# Editing an antibody Fv against a DjlA N-terminal domain-containing protein

The target is a co-chaperone DjlA N-terminal domain-containing protein from Gammaproteobacteria.

Target sequence: MRLEMLDKHLAEKIKVVSEEKRRSAVRVACELAVQICPVDLHVVDESLRQLLSGYKLSIEQVSKLERLAAQLDEEYFNLHDSQNEERELNPQALHLFSQARAVSALAFAGRDDSIESATEAIYEAASAIDDGQVLNAVFSVLSEI

Starting Fv, numbered sequentially along each chain: VH: QVQLVQSGAEVKKPGSSVKVSCKASGYTFTRQFTHWVRQAPGQGLEWMGWINPKSGSTQYNEKFKGRVTITADKSTSTAYMELSSLRSEDTAVYYCARYDYFGFYWGQGTTVTVSS VL: DIQMTQSPSSLSASVGDRVTITCKASQNIGNYVAWYQQKPGKAPKSLISSYGRLASGVPSRFSGSGSGTDFTLTISSLQPEDFATYFCQQLLSADTTFGQGTKVEIK

Backbone model:
């Protein structure tokens, strides 16, 4: 499980909490990632709104999010793969990477309610933002009684 | 240019320790995990552990339990791997690698020879 | 611990041949597989990253396919510079693991 790479304690806790708490942790992670790394597209806004309201995403919506994340990753690699040192530190390339992670988090969150999808969603969301906000917010949700 | 430059080759006695450095440049060191992998002569690749340079968090291959320590210095963008209680079977090339979220990109390797 | 088993351990081929190397994971690893080329005395070089993405500067004759447990690296027309050892790697777990390698030799 990739989430262990970011925080082993959190990864173990997400496995043993109630499904309700797990879903709340996933929602807060996705909300933060999309707010900080916004993608101005209807499918992103609508998918986040549905997840926050407790609605499941359709298979079609999840597929659209997956394709969007792949497209953002392709754009990132095109800038990164030019082997230009300025491009590797380029804020646009880092922004594309972060947007791809936020959209990917939504896709995993919408896929199903499994522990596997939840941990992948949180990992992707935490990877969108490199300041620990997502992990702190998830920890807070998981610690509520 | 993205680079991982490792310290030079070392010859060590059994029972001693070795510390290999890995200097990163051309990317944000704290955004990518650094892994250590070794390769004995004529053998495959063996994962030793990783460090998250941002938090200092680590995980080690249990095979090396208690003998490997991985650290990072954010101010110099340098990762270190220390292997203690060296044995002849620790003779290998030691690689650092950055994990760019999709795969590994490798340093040039550091040959460590353990002989009496 | 996720095991990665490569086949074959070695093969002999001629320039221009189509070469396939397979890697089997001990459990479903989704798309979290990478492939590397290693020449004697050199560090491994990235060929294919997760989701079958071709690494920067790698010729299009290299391709990766598969998902789940069965993965294939294909070299569509072998070139003289392609004689090397190839490794697969799983990236699903934090304790990443490698296949044992496949040596591609000139016939």
């Amino acid at each position: 499980m990739r989430l262990e790479m970011l925080d082993k304690h959190l990864a173990e806790k997400i496995k043993v909490v109630s499904e309700e708490k797990r879903r709340s942790a996933v929602r807060v992670a996705c909300e933060l990632a999309v707010q900080i790394c916004p993608v101005d597209l209807h499918v992103v806004d609508e998918s986040l709104r549905q997840l926050l309201s407790g609605y499941k995403l359709s298979i079609e919506q999840v597929s659209k999010l997956e394709r969007l994340a792949a497209q953002l990753d392709e754009e990132y690699f095109n800038l990164h793969d030019s082997q230009n040192e300025e491009r590797e530190l380029n804020p646009q390339a880092l922004h594309l990477f972060s947007q791809a992670r936020a959209v990917s988090a939504l896709a995993f969150a919408g896929r199903d309610d499994s522990i596997e999808s939840a941990t992948e969603a949180i990992y992707e969301a935490a990877s969108a933002i490199d300041d620990g906000q997502v992990l702190n917010a998830v920890f807070s949700v998981l610690s509520e009684i | 240019q993205v680079q991982l430059v490792q310290s030079g080759a070392e010859v060590k006695k059994p029972g001693s320790s070795v510390k290999v450095s890995c200097k990163a440049s051309g990317y944000t060191f704290t955004r990518q995990f650094t892994h250590w992998v070794r390769q004995a002569p004529g053998q495959g690749l063996e994962w030793m552990g990783w460090i998250n340079p941002k938090s200092g968090s680590t995980q080690y291959n249990e095979k090396f339990k208690g003998r490997v320590t991985i650290t990072a210095d954010k101010s110099t963008s340098t990762a270190y791997m220390e292997l203690s209680s060296l044995r002849s079977e620790d003779t290998a090339v030691y690689y650092c690698a950055r994990y760019d979220y999709f795969g590994f990109y490798w340093g040039q390797g550091t040959t460590v020879t353990v002989s009496s | 611990d996720i095991q990665m088993t490569q086949s074959p351990s070695s093969l002999s081929a001629s320039v221009g041949d189509r070469v396939t190397i397979t890697c089997k994971a001990s459990q479903n690893i989704g798309n979290y597989v990478a492939w590397y080329q290693q020449k004697p005395g050199k560090a491994p070089k990235s060929l294919i990253s997760s989701y079958g993405r071709l690494a920067s500067g790698v010729p299009s004759r290299f391709s990766g396919s598969g998902s789940g447990t069965d993965f294939t690296l294909t070299i569509s027309s072998l070139q003289p510079e392609d004689f090397a050892t190839y490794f697969c790697q799983q990236l699903l777990s934090a304790d990443t693991t490698f296949g044992q390698g496949t040596k591609v030799e000139i016939k």

All structures described here, and all gains, losses and unchanged outcomes, are computational estimates rather than measurements.

## Design 1: light R53K

Light R53, in CDR-L2, lies against target F77, and the edit replaces it with lysine. The design is predicted to bind far more weakly than the starting Fv, which serves as the reference. No reliable binding pose emerges. Since the positive charge is preserved, the loss may reflect arginine's longer reach or its flat guanidinium group, which suits an aromatic neighbour.

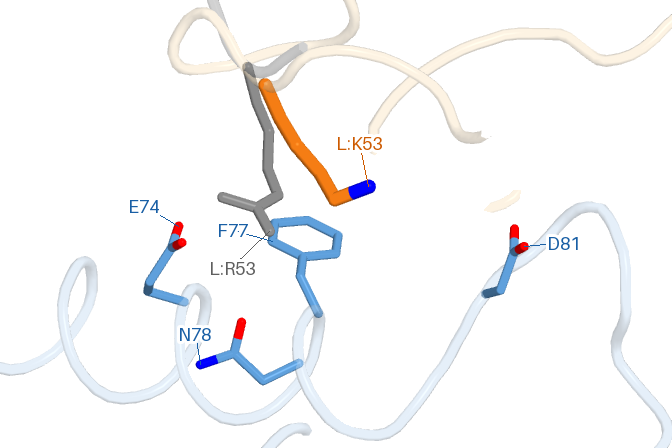
Light R53K near target E74, F77, N78 and D81, with the old side chain in gray, the new one in orange and target residues in blue. In every panel, a dashed line is a polar contact in that particular model; the text goes by what most predictions agree on, which may be fewer bonds.

## Design 2: light L92I

Light L92, in CDR-L3, only grazes target M1 and R2. With isoleucine in its place, predicted binding is essentially unchanged, and the reference stays. The new side chain brushes the same residues, so moving a methyl branch probably offers the target nothing new.

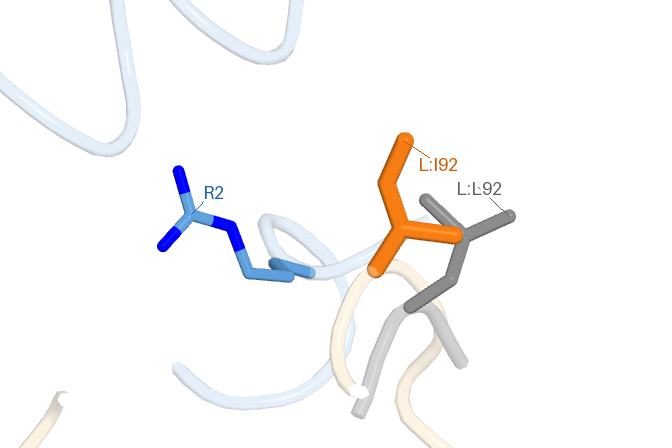
Light L92I beside target R2.

## Design 3: heavy R31E

This edit reverses the charge of heavy R31, a CDR-H1 residue that rests on target D130 and forms a salt bridge with it. A much weaker binder is expected, and the edit is dropped. The Fv cannot be placed on the target with confidence, plausibly because repulsion between carboxylates replaces an attractive pair.

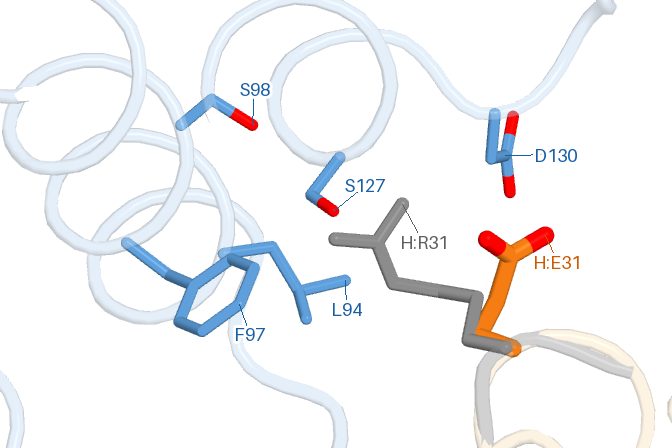
Heavy R31E, laid onto the reference pose, with target L94, F97, S127 and D130.

## Design 4: heavy K54N

Heavy K54, in CDR-H2, donates a hydrogen bond to the backbone of target D130. The asparagine variant is predicted to bind far more weakly and is set aside. Its pose is uncertain. Asparagine can also donate hydrogen bonds, but it may be too short here, and it brings no positive charge to the acidic target residues D130 and D131.

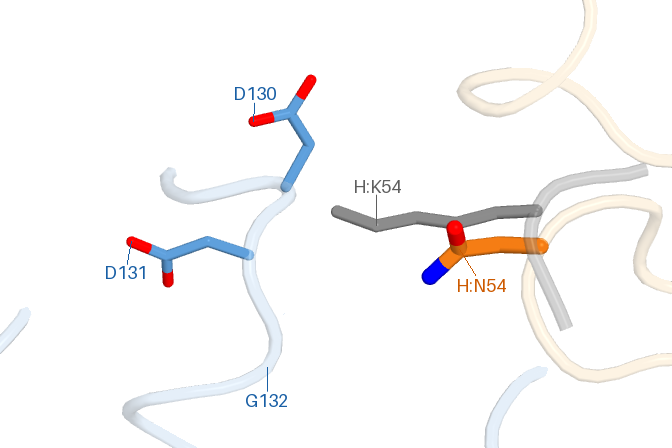
Heavy K54N next to target D130, D131 and G132.

## Design 5: heavy Y27F, K54R and R98K

Three conservative edits come together. Heavy Y27 in CDR-H1 skims target E88 and L89, heavy K54 bonds to the backbone of target D130, and heavy R98 in CDR-H3 has no lasting target contact.

The combination is expected to be a far weaker binder, so the reference stands. There is no dependable pose to inspect, and no single edit can be blamed. Preserving charge and aromatic character is evidently not enough to preserve the modelled complex.

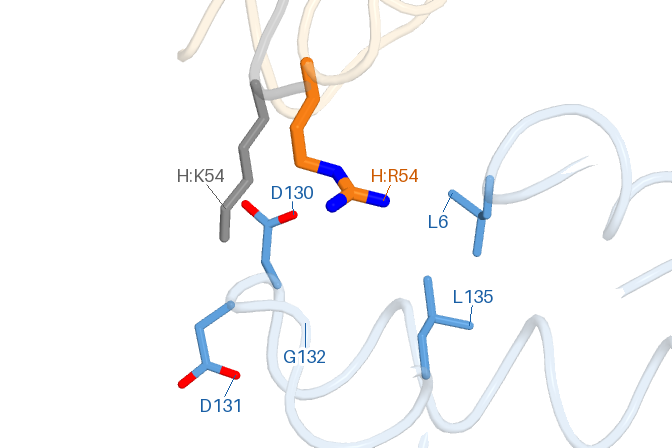
Heavy K54R among target L6, D130, D131, G132 and L135.

## Design 6: heavy F33W and Q59D, light L91Q

Heavy F33 in CDR-H1 sits against target M5, heavy Q59 in CDR-H2 has no consistent partner, and light L91 in CDR-L3 just reaches target R2. Predicted binding falls sharply with these edits, and none is kept.

Heavy W33 contacts target M5 and L6 and hydrogen-bonds to the M5 backbone, while heavy D59 lies near the like-charged target E4. The pose shifts. Some contacts appear elsewhere, but heavy Y101 loses its packing against target E124 and S127, and light Y32 loses its hydrogen bond to target E120. The larger ring, the charge repulsion or both may displace the Fv.

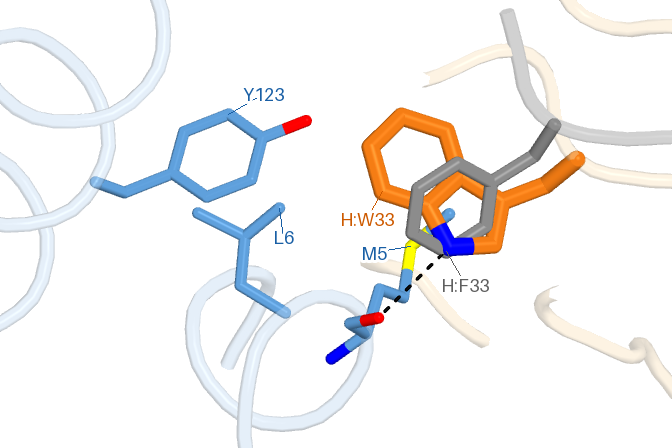
Heavy F33W with target M5, L6 and Y123.

## Design 7: heavy Y99D and Y101H, light L92Y

In CDR-H3, heavy Y99 leans on target M5, while heavy Y101 nestles among target F97, R101, Y123, E124 and S127 and hydrogen-bonds to E124. Light L92 grazes target M1 and R2. The edited design is predicted to bind more tightly and becomes the reference.

Heavy D99 hardly reaches M5. Heavy H101 keeps the packing against target F97, R101 and Y123 and hydrogen-bonds to R101 as well as E124, and heavy F102 now touches target R101 too. Light Y92 adds a hydrogen bond to target E116. These additions may outweigh the lost packing, although the share of each edit is unknown.

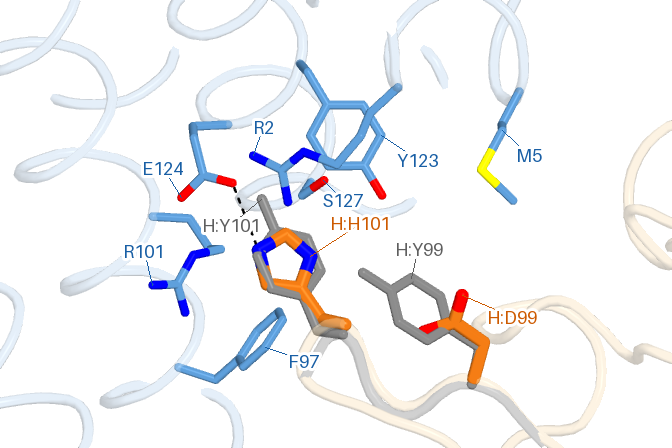
Heavy Y101H and Y99D with target R2, M5, F97, R101, Y123 and E124.

## Design 8: heavy Q32H

In the reference, heavy Q32 of CDR-H1 hydrogen-bonds to target E88. Histidine here is expected to make a much weaker binder and is not retained. It finds no stable contact with the target. The rigid ring probably cannot put a donor where the flexible glutamine does.

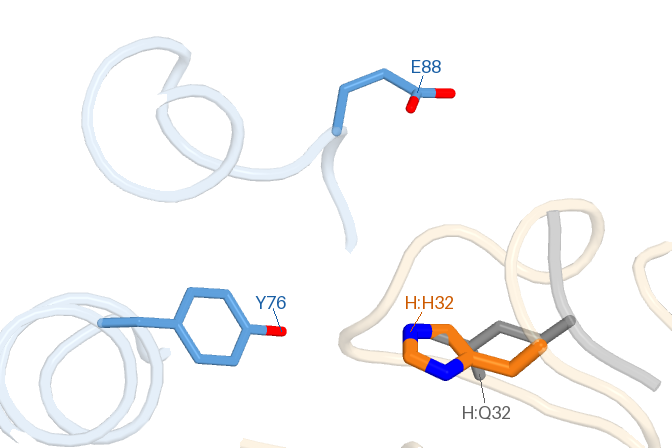
Heavy Q32H near target Y76 and E88.

## Design 9: heavy R31N, F33I and H101R

Heavy R31 pairs with target D130, and heavy F33 covers target M5 and L6. Heavy H101 lies against target F97, R101 and Y123, with hydrogen bonds to R101 and E124. With all three replaced, the design is predicted to bind more weakly, and the reference holds.

Heavy N31 keeps a hydrogen bond to D130 but no salt bridge, and heavy I33 reaches M5 but not L6. Heavy R101 forms a salt bridge with target E124, yet it loses the packing against Y123 and approaches the positive target R2 and R101. Any of these costs could contribute.

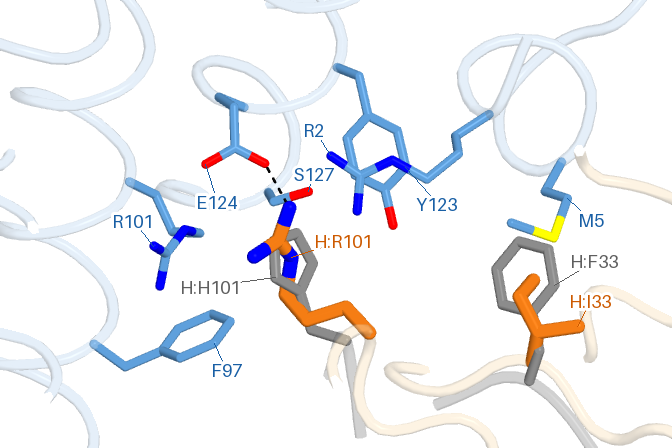
Heavy H101R and F33I with target R2, M5, F97, R101, Y123 and E124.

## Design 10: heavy W50L

Heavy W50, in CDR-H2, rests on target M5, and the edit reduces it to leucine. The result is expected to be a stronger binder and takes over as the reference.

Leucine still contacts M5. Elsewhere, heavy Q59 gains a hydrogen bond to the backbone of target E4, heavy H101 gains one to target R2, and light Y92 pairs backbone to backbone with R2. The smaller side chain may let the target's N-terminal segment settle better between the chains.

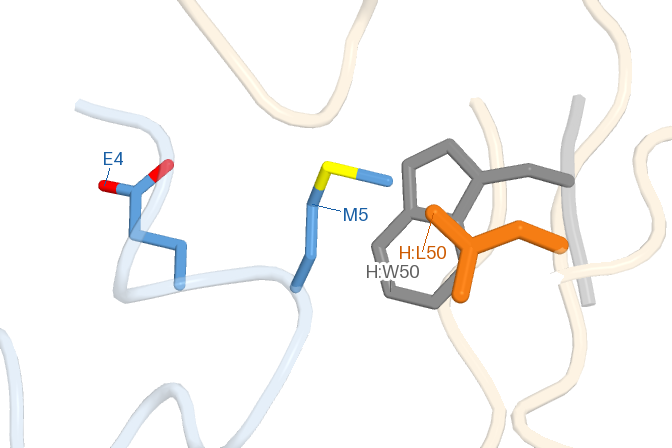
Heavy W50L beside target E4 and M5.

## Design 11: heavy R31L and N52V, light S93V

Heavy R31 now touches target L94 in addition to its salt-bridge partner D130. Heavy N52 in CDR-H2 has no regular contact, and light S93 in CDR-L3 brushes target M1. Making all three hydrophobic gives a design predicted to bind far more weakly, which is discarded.

Heavy L31 touches D130 without pairing with its charge, and both valines make only glancing contact. The pose moves, and heavy Y27, Q32 and R98 lose their contacts with target E88, though Y27 finds other partners. The missing D130 salt bridge is a likely contributor, in line with the other edits at heavy 31.

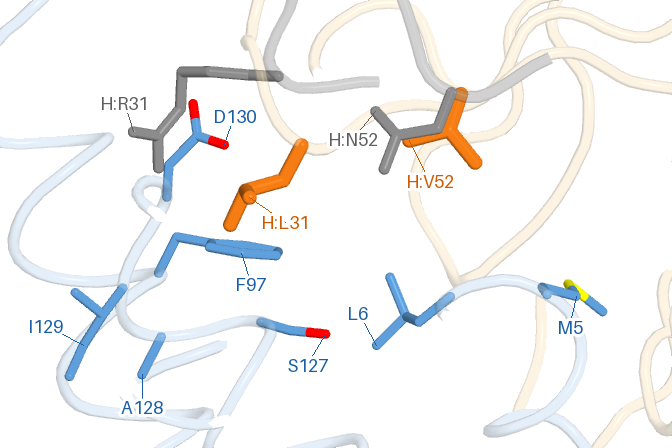
Heavy R31L and N52V with target M5, L6, F97, S127 and D130.

## Design 12: heavy L50W and S57D, light Y32R

Heavy L50, against target M5, returns to tryptophan, and heavy S57, a CDR-H2 residue with no settled contact, becomes aspartate. Light Y32 in CDR-L1, which lies against target R2 and E120 and hydrogen-bonds to both, becomes arginine. This design is predicted to bind more tightly, and all three edits pass into the reference.

Light R32 forms salt bridges with target E120 and E124 and contacts Y123, despite sitting near the positive target R2. Heavy D99 now pairs with R2, perhaps easing that repulsion. Heavy W50 spans target E4, M5 and K8, while heavy D57 remains without a partner. Heavy N52 and T58 gain hydrogen bonds, whereas those from heavy Q32 to target E88, heavy Q59 to target E4 and heavy H101 to target R2 disappear. The new charge network is a plausible source of the gain, but no edit is isolated, so the result does not show that tryptophan is preferable to leucine.

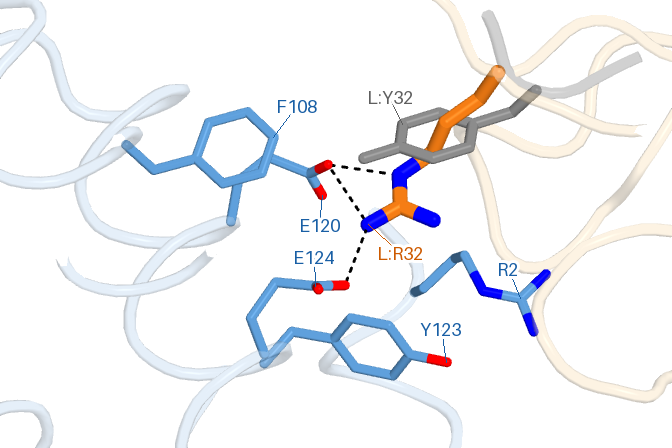
Light Y32R among target R2, F108, E120, Y123 and E124.

## Design 13: heavy F102D

The ring of heavy F102, in CDR-H3, sits among target D73, F77, F97 and R101. With aspartate there, the Fv is expected to be a far weaker binder, and the edit is rejected. No trustworthy pose remains. A small carboxylate presumably gives up the aromatic packing while bringing negative charge toward target D73.

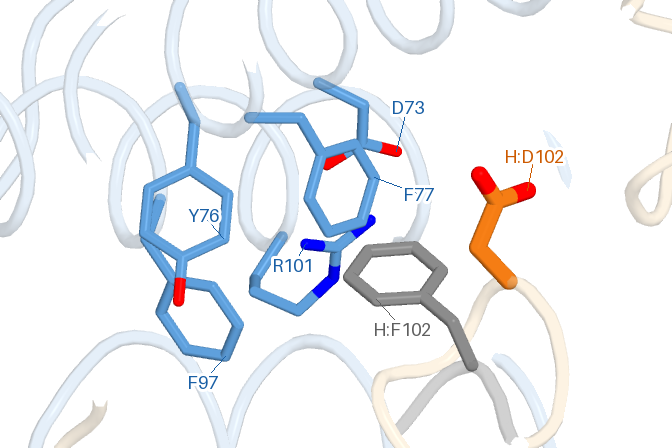
Heavy F102D with target D73, Y76, F77, F97 and R101.

## Design 14: light S93T

Light S93 makes marginal contact with target M1, and threonine adds a methyl group to it. The design is predicted to bind about as tightly as the reference, which is retained. The contact stays marginal, suggesting that the methyl has little to lean on.

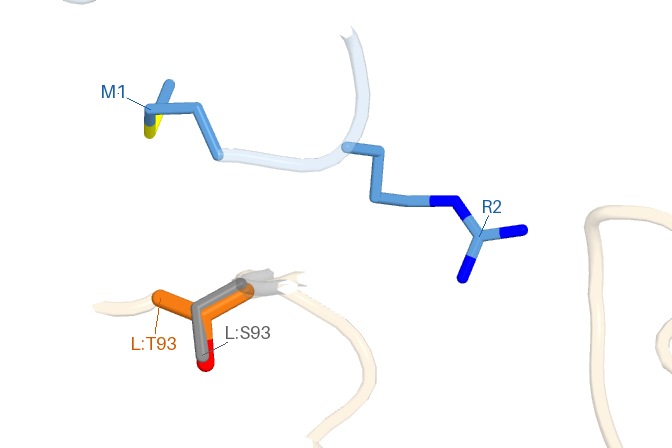
Light S93T near target M1 and R2.

## Design 15: heavy F33Y and T58L, light L91S

Heavy F33 covers target M5 and L6. Heavy T58 in CDR-H2 and light L91 use their backbones to hydrogen-bond to target K8 and R2, respectively. A much weaker binder is predicted from the three edits, and they go no further.

Heavy Y33 keeps its packing and adds hydrogen bonds to the backbone of M5 and L6, but heavy L58 and light S91 scarcely reach their former partners. Also lost are the contact of heavy W50 with K8, the bond from heavy N52 to M5 and the salt bridge of heavy D99 with R2. The local gain seems too small to offset a looser hold along the target's N-terminal segment.

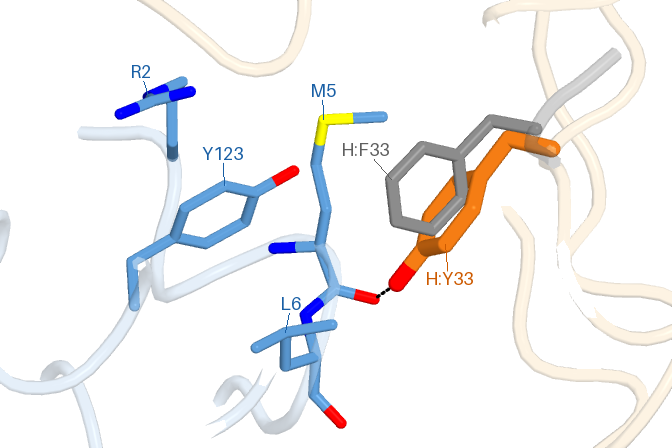
Heavy F33Y with target R2, M5, L6 and Y123.

## Design 16: heavy H35Y, light R32S and Y92V

Heavy H35 in CDR-H1 lightly touches target M5. Light R32 bridges target E120 and E124, and light Y92 lies on target M1 while bonding backbone to backbone with R2. The edited Fv is predicted to bind far more weakly, leaving the reference in place.

Heavy Y35 makes fuller contact with M5, but light S32 no longer engages the target and light V92 only skims it. The salt bridge from heavy D99 to target R2 also goes, as does the hydrogen bond from heavy H101 to target Y123. Dismantling the charge network probably accounts for part of the loss.

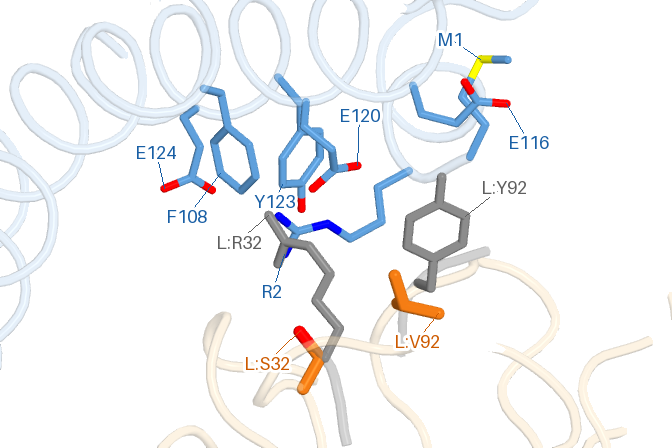
Light R32S and Y92V with target M1, R2, E116, E120, Y123 and E124.

## Design 17: heavy H101M, light Y51T and S93Y

Heavy H101 fits against target F97, R101 and Y123 and hydrogen-bonds to R101, Y123 and E124. Light Y51 in CDR-L2 grazes target F108, as light S93 does target M1. Together the edits leave predicted binding about level, and they are not adopted.

Heavy M101 keeps the packing without the hydrogen bonds. Light T51 has no persistent contact, while light Y93 settles on M1. Heavy V2 and R98 gain contacts with target E86, and light A94 with target E4. Either packing matters more than hydrogen bonding at heavy 101, or the gains elsewhere compensate.

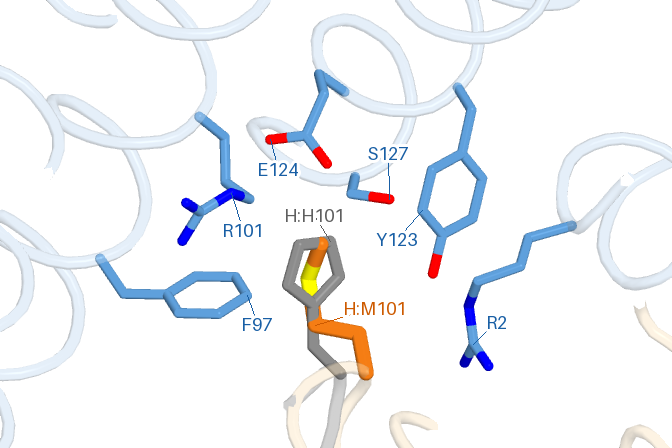
Heavy H101M among target R2, F97, R101, Y123, E124 and S127.

## What the target wants from a binder

The best design overall is design 12, which is predicted to bind far more tightly than the starting Fv and has a confidently modelled interface. It carries heavy S57D, Y99D and Y101H with light Y32R and L92Y, and heavy 50 is again tryptophan.

Final sequence: VH: QVQLVQSGAEVKKPGSSVKVSCKASGYTFTRQFTHWVRQAPGQGLEWMGWINPKSGDTQYNEKFKGRVTITADKSTSTAYMELSSLRSEDTAVYYCARDDHFGFYWGQGTTVTVSS VL: DIQMTQSPSSLSASVGDRVTITCKASQNIGNRVAWYQQKPGKAPKSLISSYGRLASGVPSRFSGSGSGTDFTLTISSLQPEDFATYFCQQLYSADTTFGQGTKVEIK

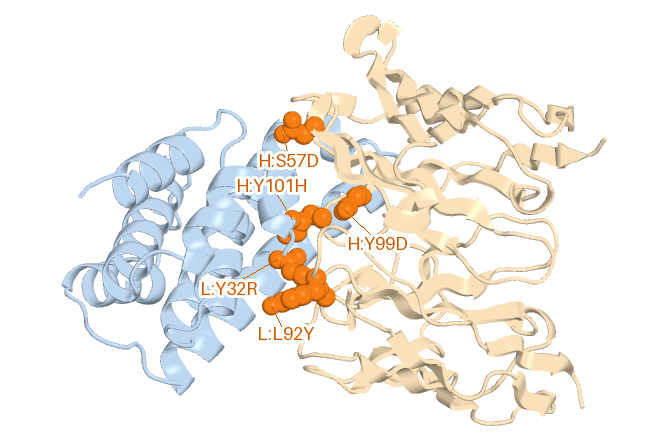
The whole final complex, with the target in pale blue, the binder in pale orange and the side chains that differ from the start as orange spheres.

The predictions favor positive side chains facing the target's acidic patches: heavy R31 and K54 at D130, light R32 at E120 and E124, heavy R98 at E88, and light R53 at E74 beside F77. Acidic heavy D99 and D100 complement target R2 and R87. Shape appears to matter along with charge, since lysine does not substitute for light R53.

They also favor nonpolar packing in two regions. Around target F77, F97 and Y123, this means an aromatic ring at heavy 102 and an uncharged side chain that packs well at heavy 101, such as histidine or, with accompanying edits, methionine. At target M5 and L6, it means phenylalanine at heavy 33, supported by leucine or tryptophan at heavy 50 depending on context. Hydrogen bonds involving backbone groups, from heavy N52 and T58 and light L91 and Y92, help hold the same N-terminal segment.

The clearest things to avoid are an acid at heavy 31 or 102, asparagine at heavy 54, lysine at light 53, and histidine at heavy 32 where glutamine bonds to target E88. Every design that replaces heavy F33 is also predicted to bind more weakly, although each carries other edits. Small changes at glancing contacts, such as light L92I and S93T, make little predicted difference, and a new local contact is worth judging against what the rest of the interface gives up.